# An antibody Fv against a CinA C-terminal domain

Let's begin with a phenylalanine on a loop between two strands, with charged residues lying nearby. It belongs to our target, a CinA C-terminal domain-containing protein from Campylobacterota, and our binder is an antibody Fv. Every structure and every verdict on binding here comes from computation, with no experiment behind it.

Here is the target: MKEIRKKTEQIIHTLTEKKQTITFAESCTGGRIAAEFTAVSGASNVLYGSAVTYSNEIKHQWLGVDNDVLEKFGAVSRECVSQMLDGIIKMANADYAIAISGIAGPTGDTELKPVGTVYIGIETPFGSEVYHCHFHGNREQVQEQSVVFAIEKLGDTINKSF

And here is the starting design: VH: EVHLLESGGNLVQPGGSLRLSCAASGFKSKIKSDSWVRQAPGKGLEWVSGVGSKQTHADYADAVKGRFTITRDNSKNTLYLQMNSLRAEDTAIYYCAKQTFRVKEGPHYSWGQGTLVTVSS VL: DIQMTQSPSSLSASVGDRVTITCQASQDNGGDKAWYQQKPGKAPELRIYDGSVLATGVPSRFSGSGSGTDFTFTISSLQPEDIATYYCQQRGIGYWTFGPGTKVDIK

Modelled complex:
């Protein structure tokens, strides 16, 4: 956690210097990514708002995730998370976004998507990618690993792009 | 369906310049990124450059940094690759590729047919 | 930089044979894992994405499995139209990394 705090500080510093903003669309992480950012002084320079879209109905209503995507692929999918990114970027008018949907457990798994299956989307001015992750442990450990992965991947992407 | 057509490939001397174009049609797809990928004769695929949806930043393979510039003109729905200081090792078929999003199908990856660039004296 | 390898570099098999191609990346960036088919004189075509998901219109004899740094592509029953070079790919934001390719031929 100390190292993720340093990475978050670096991200906030870099985005502040570039006058760029970031937003979040969280599901299984419940706002933990936004909380990690707001724990750092100066977060208001880059984070104006984010959303916790916990249900399919709210993913559709707030972020514009297509009901057909939710029916065909489910909420825990590359397809859903890609639309969550598009929705939250448009809603916040942000340059960067993280979107997360996954199965933190102990239940909610399916035959093809076991507990620990998490899709993490990152949108940047350079492009977009959705990461298909498999984390281990209990519910809190899956959530924590999701937050760590998202922040580390974002930081790596930002540093490579500048 | 998105249709991509590259143009501008030609025979040029070392040190010369060339601008490639990639026209896209069949719009209504949400574009996530645009890329140029090249393939030297008898060789594998090599990513050259990419630009994301917001077009404020571009990335380049080390072999072409400082010599090539990718740009996108959204008004013409056209992707460009300006190639300067060309070398023999830049000889390849150049493909444009788009990562798009279709509402009912999810991510989609479209490729053009390629345009040949030959750099020789 | 991420380095990708593929095994084998080439193969010949009979119609109906099971063909397996493996891909190894020096690092797992967590990004999309894909397989492309390229027939002679043609542009590459996506066959598998997300490690195991068939692209639209791809026959069910194609499959993908594995994750992380090691992932595989399988043709369960090789057909004459499957003669091609196959490339693995790992995507990251702002870059794509391709394997060197595997040439598949019919005996």
């Amino acid at each position: 956690m100390k190292e993720i705090r340093k990475k978050t500080e670096q991200i906030i510093h870099t985005l502040t210097e570039k006058k760029q903003t970031i937003t979040f669309a969280e599901s299984c992480t419940g706002g933990r990514i936004a909380a990690e950012f707001t724990a750092v002084s100066g977060a208001s320079n880059v984070l104006y708002g984010s959303a916790v879209t916990y249900s399919n109905e709210i993913k559709h209503q707030w972020l514009g995730v297509d009901n057909d995507v939710l029916e065909k692929f489910g909420a825990v999918s590359r397809e859903c998370v890609s639309q969550m990114l598009d929705g939250i970027i448009k809603m916040a008018n942000a340059d960067y976004a993280i979107a997360i949907s996954g199965i933190a457990g102990p239940t909610g798994d399916t035959e093809l998507k076991p507990v620990g299956t998490v899709y993490i989307g990152i949108e940047t001015p350079f492009g977009s990618e959705v990461y298909h992750c498999h984390f281990h442990g209990n519910r809190e450990q899956v959530q924590e690993q999701s937050v760590v992965f998202a922040i580390e991947k974002l930081g790596d992407t930002i540093n490579k792009s500048f | 369906e998105v249709h991509l057509l590259e143009s501008g490939g030609n025979l040029v001397q070392p040190g010369g310049s060339l601008r490639l174009s990639c026209a896209a049609s069949g719009f209504k797809s949400k574009i996530k990124s645009d890329s140029w990928v090249r393939q030297a004769p008898g060789k594998g695929l090599e990513w050259v450059s990419g630009v994301g949806s917001k077009q404020t930043h571009a990335d380049y393979a080390d072999a072409v940094k400082g010599r090539f510039t990718i740009t996108r003109d959204n008004s013409k729905n056209t992707l460009y690759l300006q190639m300067n200081s060309l070398r023999a090792e830049d000889t390849a078929i150049y493909y444009c590729a788009k990562q798009t999003f279709r509402v009912k199908e999810g991510p989609h990856y479209s490729w053009g047919q390629g345009t040949l660039v030959t750099v020789s004296s | 930089d991420i380095q990708m390898t593929q095994s084998p570099s080439s193969l010949s098999a009979s119609v109906g044979d099971r063909v397996t191609i493996t891909c190894q990346a020096s690092q797992d960036n967590g990004g999309d894992k894909a397989w492309y088919q390229q027939k002679p004189g043609k542009a590459p075509e996506l066959r598998i994405y997300d490690g195991s998901v068939l692209a639209t219109g791809v026959p069910s004899r194609f499959s993908g499995s594995g994750s992380g740094t090691d992932f595989t592509f399988t043709i369960s029953s090789l057909q004459p139209e499957d003669i091609a070079t196959y490339y693995c790919q790992q995507r990251g934001i702002g870059y794509w990394t391709f394997g060197p390719g595997t040439k598949v031929d019919i005996k």

Numbering runs sequentially along each chain. Binder residues carry HC or LC, for heavy or light chain, and unprefixed residues belong to the target. Our phenylalanine is F126. We compare each mutant with the working design, the best one so far.

## The central strands and their flanks

Introduced into the starting design, LC I93F is a large setback for predicted binding. The isoleucine, in CDR-L3, lies against I122, T124, the stretch from F126 to E129, and T157. With phenylalanine there, the model finds no convincing way to dock the Fv. A rigid ring may fit poorly where a branched chain nestles.

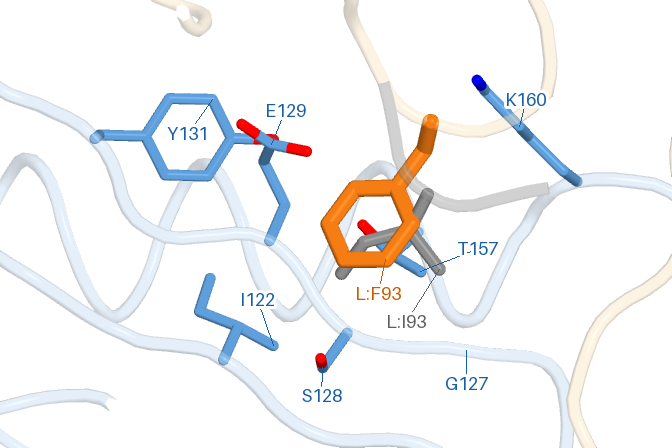
LC I93F near target I122, E129 and T157, with the old side chain gray, the new one orange and the target's residues blue. Dashes in these pictures mark polar contacts in a single prediction; a bond that most other predictions lack is treated as absent in the text.

Benchmarked against the working design, HC K32T ranks far lower for predicted binding. This CDR-H1 lysine forms salt bridges with D86 and E123, and the mutant has no reliable pose. Threonine is short and uncharged, so it presumably leaves those acids without their partner.

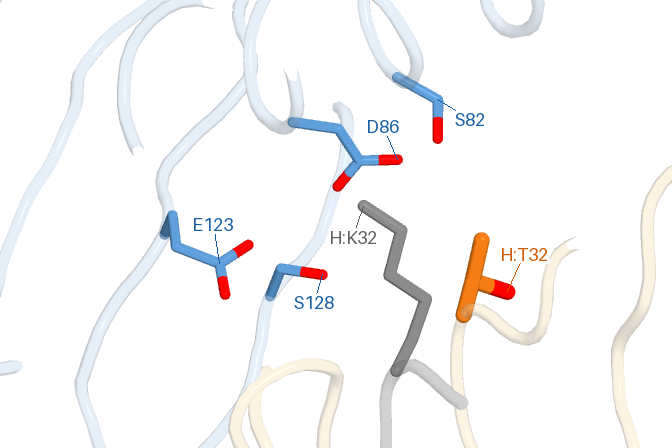
HC K32T with target S82, D86, E123 and S128.

The HC P107V mutant looks, in the model, like a worse binder than the working design. The CDR-H3 proline rests on E79, whereas valine rests on neighboring R78. That swap alone explains little, though proline's ring may help hold the loop in shape.

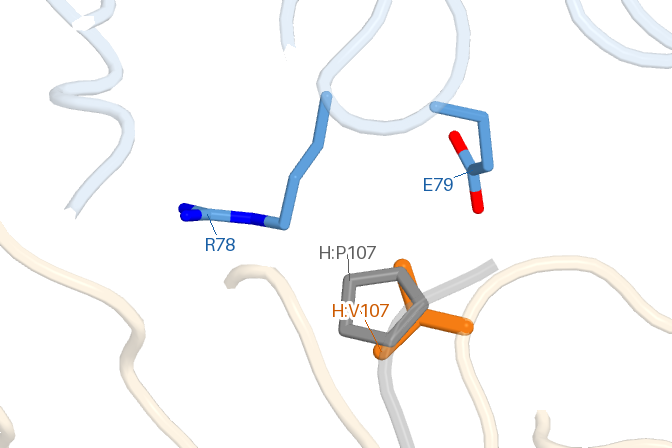
HC P107V beside target R78 and E79.

Under LC I93S, expected affinity moves sharply downward. The isoleucine's broad contact around F126 gives way to an uncertain docking. Serine is small and polar, and probably cannot fill the same space.

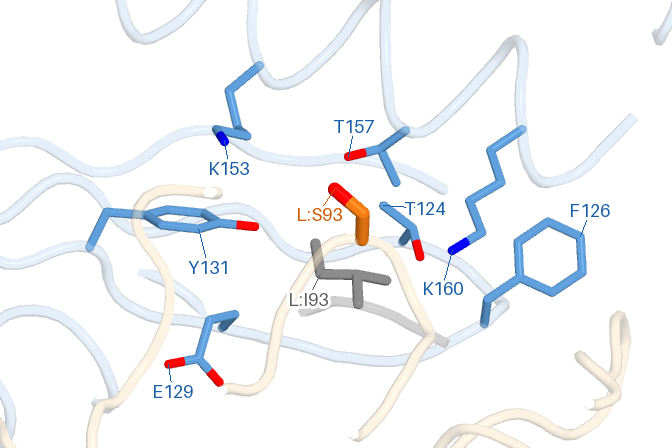
LC I93S laid onto the earlier design's pose, near target T124, F126, E129 and T157.

In silico, HC G52W should greatly lower affinity. This CDR-H2 glycine makes a backbone-to-backbone hydrogen bond with F126, and with tryptophan no dependable complex emerges. Main chains must come close to bond this way, which likely leaves no room for so large a side chain.

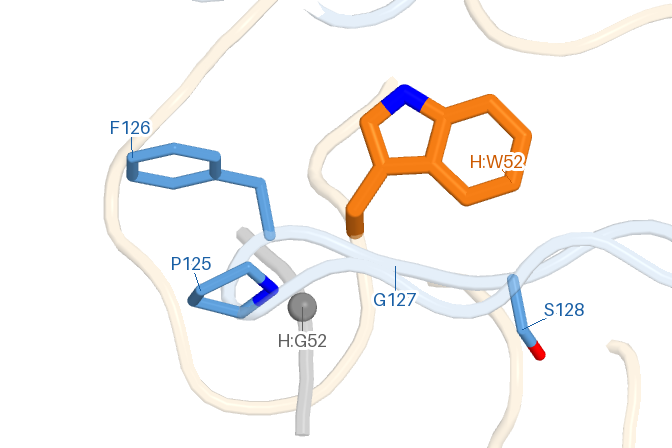
HC G52W beside target P125 through S128.

Introduced into the working design, LC I93Y is a major setback for modelled binding. Again we trade the isoleucine's packing for an unsettled pose. Two aromatics and a small polar residue have now fared badly, suggesting that this spot selects for shape as well as hydrophobicity.

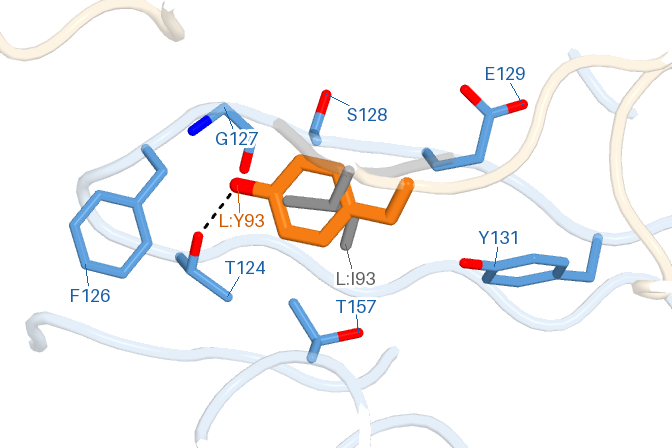
LC I93Y with target T124, F126, E129, Y131 and T157.

Benchmarked against the working design, LC G92E ranks far higher for predicted binding. The glycine has no consistent contact, while glutamate lies against Y131 and forms salt bridges with K153 and K160. An unused position now offers a negative charge to the target's lysines, which plausibly explains the gain. Elsewhere, HC K54 loses its hydrogen bond to the A94 backbone, and LC D32 no longer sits close to the like charge of E129. We carry this mutation forward.

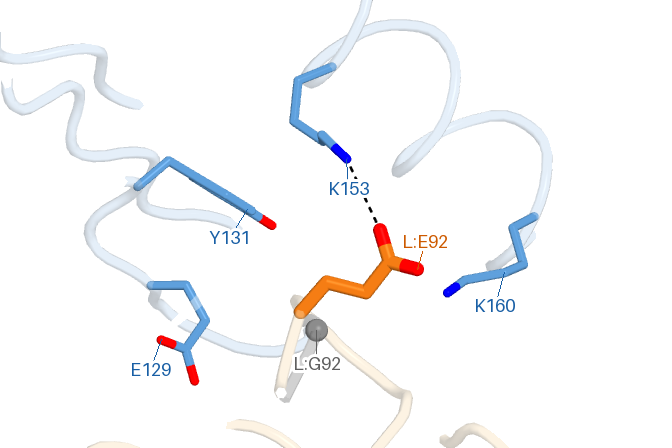
LC G92E with target E129, Y131, K153 and K160.

## The polar rim and the F126 loop

The HC K54L + LC D50L mutant looks like a far worse binder in the prediction. Beforehand, HC K54 pairs with D95 and touches P125, while LC D50, in CDR-L2, hydrogen-bonds to Y119 and H132. With both leucines, the pose becomes unreliable. Leucine can supply neither polar interaction, but we cannot divide the blame between the mutations.

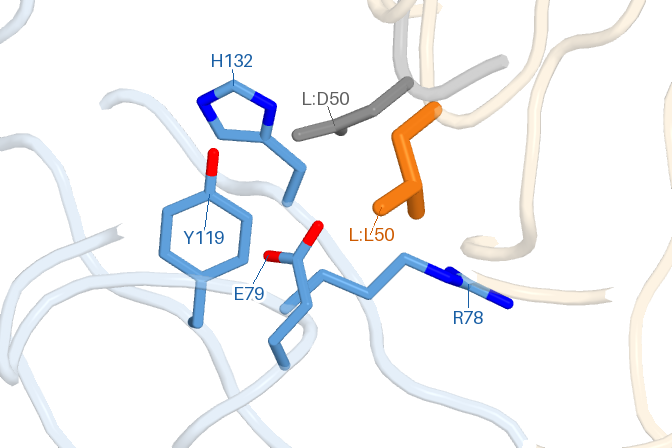
LC D50L laid onto the earlier design's pose, with target R78, E79, Y119 and H132.

Under HC F101L, computed affinity hardly moves. In the working design, this CDR-H3 phenylalanine touches S82; leucine touches S82, Q83 and D86. Meanwhile LC D32 comes close to E129 again, and LC R91 loses its own like-charge encounter with R78. The aromatic ring seems dispensable on this helix, but without a gain we keep the working design.

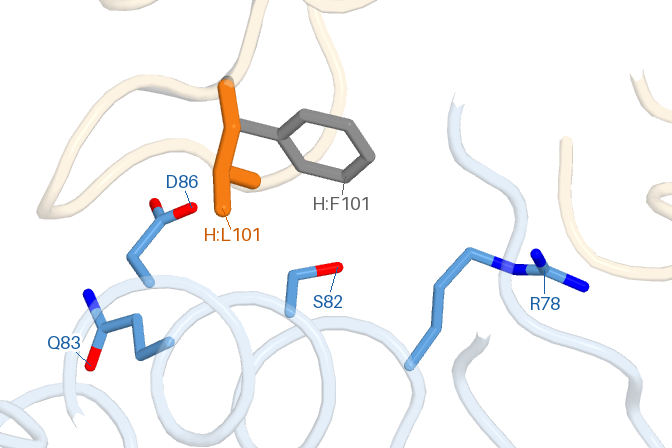
HC F101L with target R78, S82, Q83 and D86.

In silico, HC H57R should raise affinity. The CDR-H2 histidine packs against F126 and F162. Arginine keeps the F126 contact and both touches and hydrogen-bonds to S161, although HC F101 loses its contact with S82. A long side chain with a polar tip may suit this edge because it can lie along the ring and still reach a partner. This mutant becomes the working design.

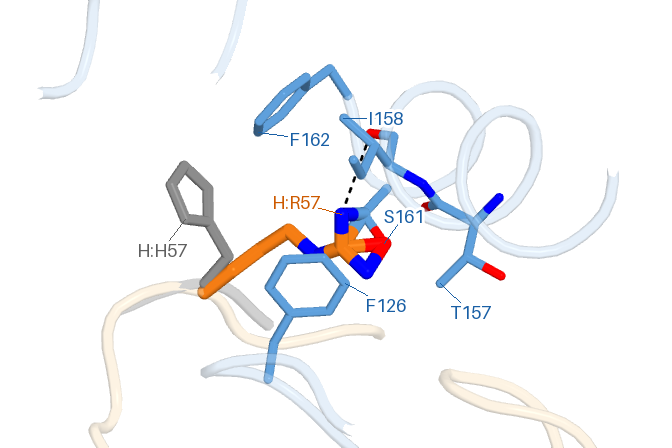
HC H57R with target F126, T157, S161 and F162.

Introduced together, HC S53R + HC F101L are an improvement for predicted binding. By now the CDR-H2 serine only grazes P125; arginine forms a salt bridge with E123 and a main-chain hydrogen bond with P125. At HC 101, contact shifts from D86 to Q83. The new charge pair is a tempting explanation, since the leucine was neutral earlier, but the arginine is never tested alone. We carry both forward.

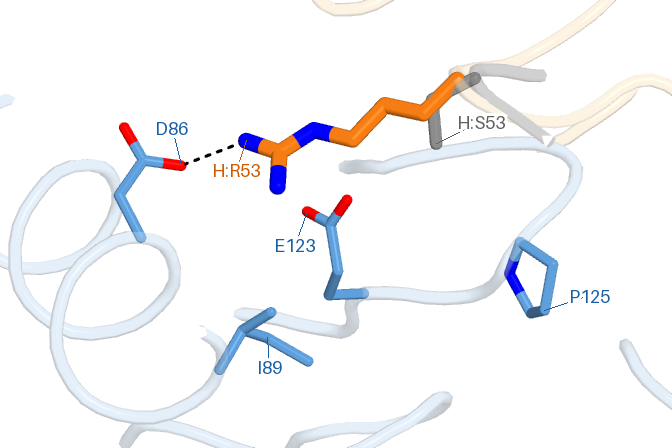
HC S53R with target D86, I89, E123 and P125.

## The R78 helix and the E129 strand

Benchmarked against this working design, HC P107Y ranks far lower for predicted binding. The proline now rests on R78 and E79, and tyrosine keeps both while adding packing and a hydrogen bond to S82. But look across the interface: HC R53 loses its backbone bond with P125, and HC R57 loses one to the T157 backbone. As with valine, replacing proline may alter the loop, here enough to shift the whole Fv.

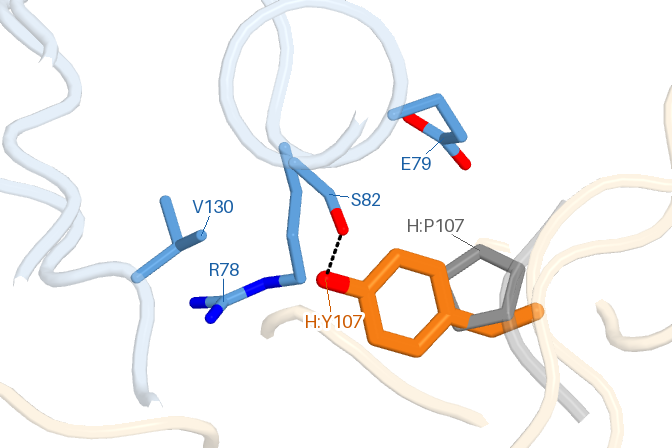
HC P107Y with target R78, E79, S82 and V130.

Tried on the current background, the LC I93F mutant again looks like a much worse binder in the model. This time it docks, keeping most of the isoleucine's contacts, exchanging F126 for T124 and moving its backbone hydrogen bond from K160 to E129. LC E92 gains a hydrogen bond to Y131, but the LC R91 salt bridge to E129 and the HC R53 backbone bond to P125 disappear. The ring seems to fit only at its neighbors' expense.

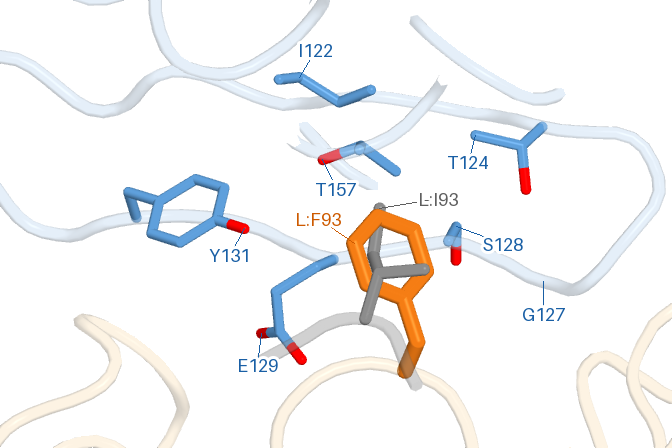
LC I93F with target I122, T124, E129, Y131 and T157.

Under LC R91K + LC I93F, predicted affinity moves steeply downward. Lysine preserves the arginine's salt bridge with E129. Phenylalanine covers the isoleucine's patch plus T124, with its backbone again bonding to E129 instead of K160, and LC E92 again bonds to Y131. Lost are the hydrogen bonds from HC R53, HC R57 and LC G30 to the backbones of P125, T157 and H132, respectively. Since LC I93F does badly alone, we learn only that the lysine does not rescue it.

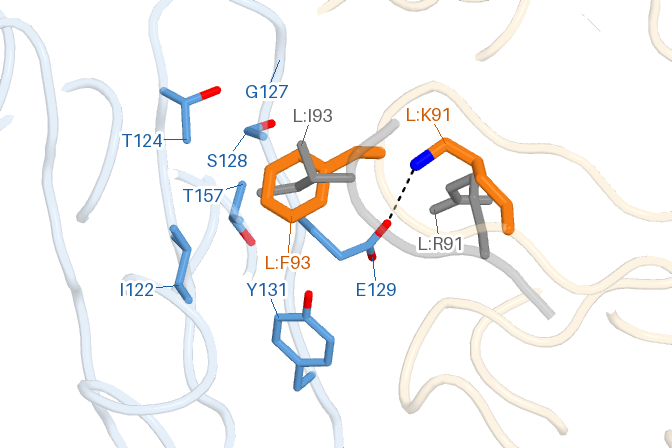
LC R91K + LC I93F with target I122, T124, E129, Y131 and T157.

## What this surface asks for

The best design overall carries HC S53R + HC H57R + HC F101L + LC G92E. It has a confidently modelled interface and ranks far above the start for predicted binding.

Here is its sequence: VH: EVHLLESGGNLVQPGGSLRLSCAASGFKSKIKSDSWVRQAPGKGLEWVSGVGRKQTRADYADAVKGRFTITRDNSKNTLYLQMNSLRAEDTAIYYCAKQTLRVKEGPHYSWGQGTLVTVSS VL: DIQMTQSPSSLSASVGDRVTITCQASQDNGGDKAWYQQKPGKAPELRIYDGSVLATGVPSRFSGSGSGTDFTFTISSLQPEDIATYYCQQREIGYWTFGPGTKVDIK

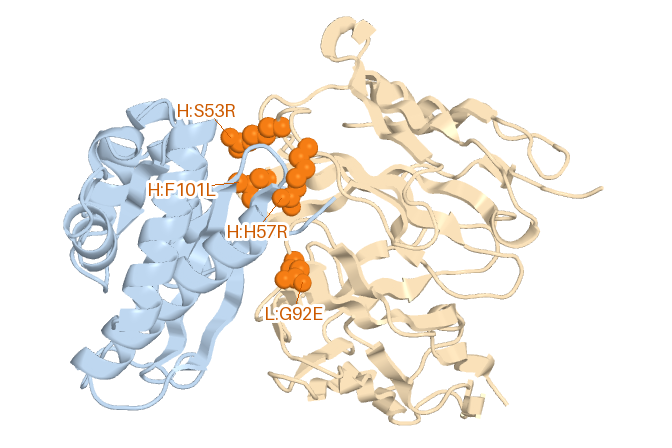
The whole final complex, with the target pale blue, the binder pale orange and the side chains that differ from the start as orange spheres.

So what do the predictions favor? At the center, they favor isoleucine at LC 93, lying across the F126 to E129 stretch, with glycine kept at HC 52 and proline at HC 107. HC 101 accepts either leucine or phenylalanine.

Around that center, they favor complementary charge. Glutamate at LC 92, facing K153 and K160, gives the largest predicted gain. Lysine at HC 32 meets D86, and arginine at HC 57 lies on F126 while hydrogen-bonding nearby. With less direct evidence, the final model also pairs HC R53 with E123, HC K104 with D68, LC R91 with E129, and LC D32 and LC D50 with R78.

The predictions argue against aromatics or serine at LC 93, tryptophan at HC 52, valine or tyrosine at HC 107, threonine at HC 32, and leucines at HC 54 and LC 50 together. And they warn us that extra local contacts can come with weaker predicted binding when hydrogen bonds elsewhere are lost.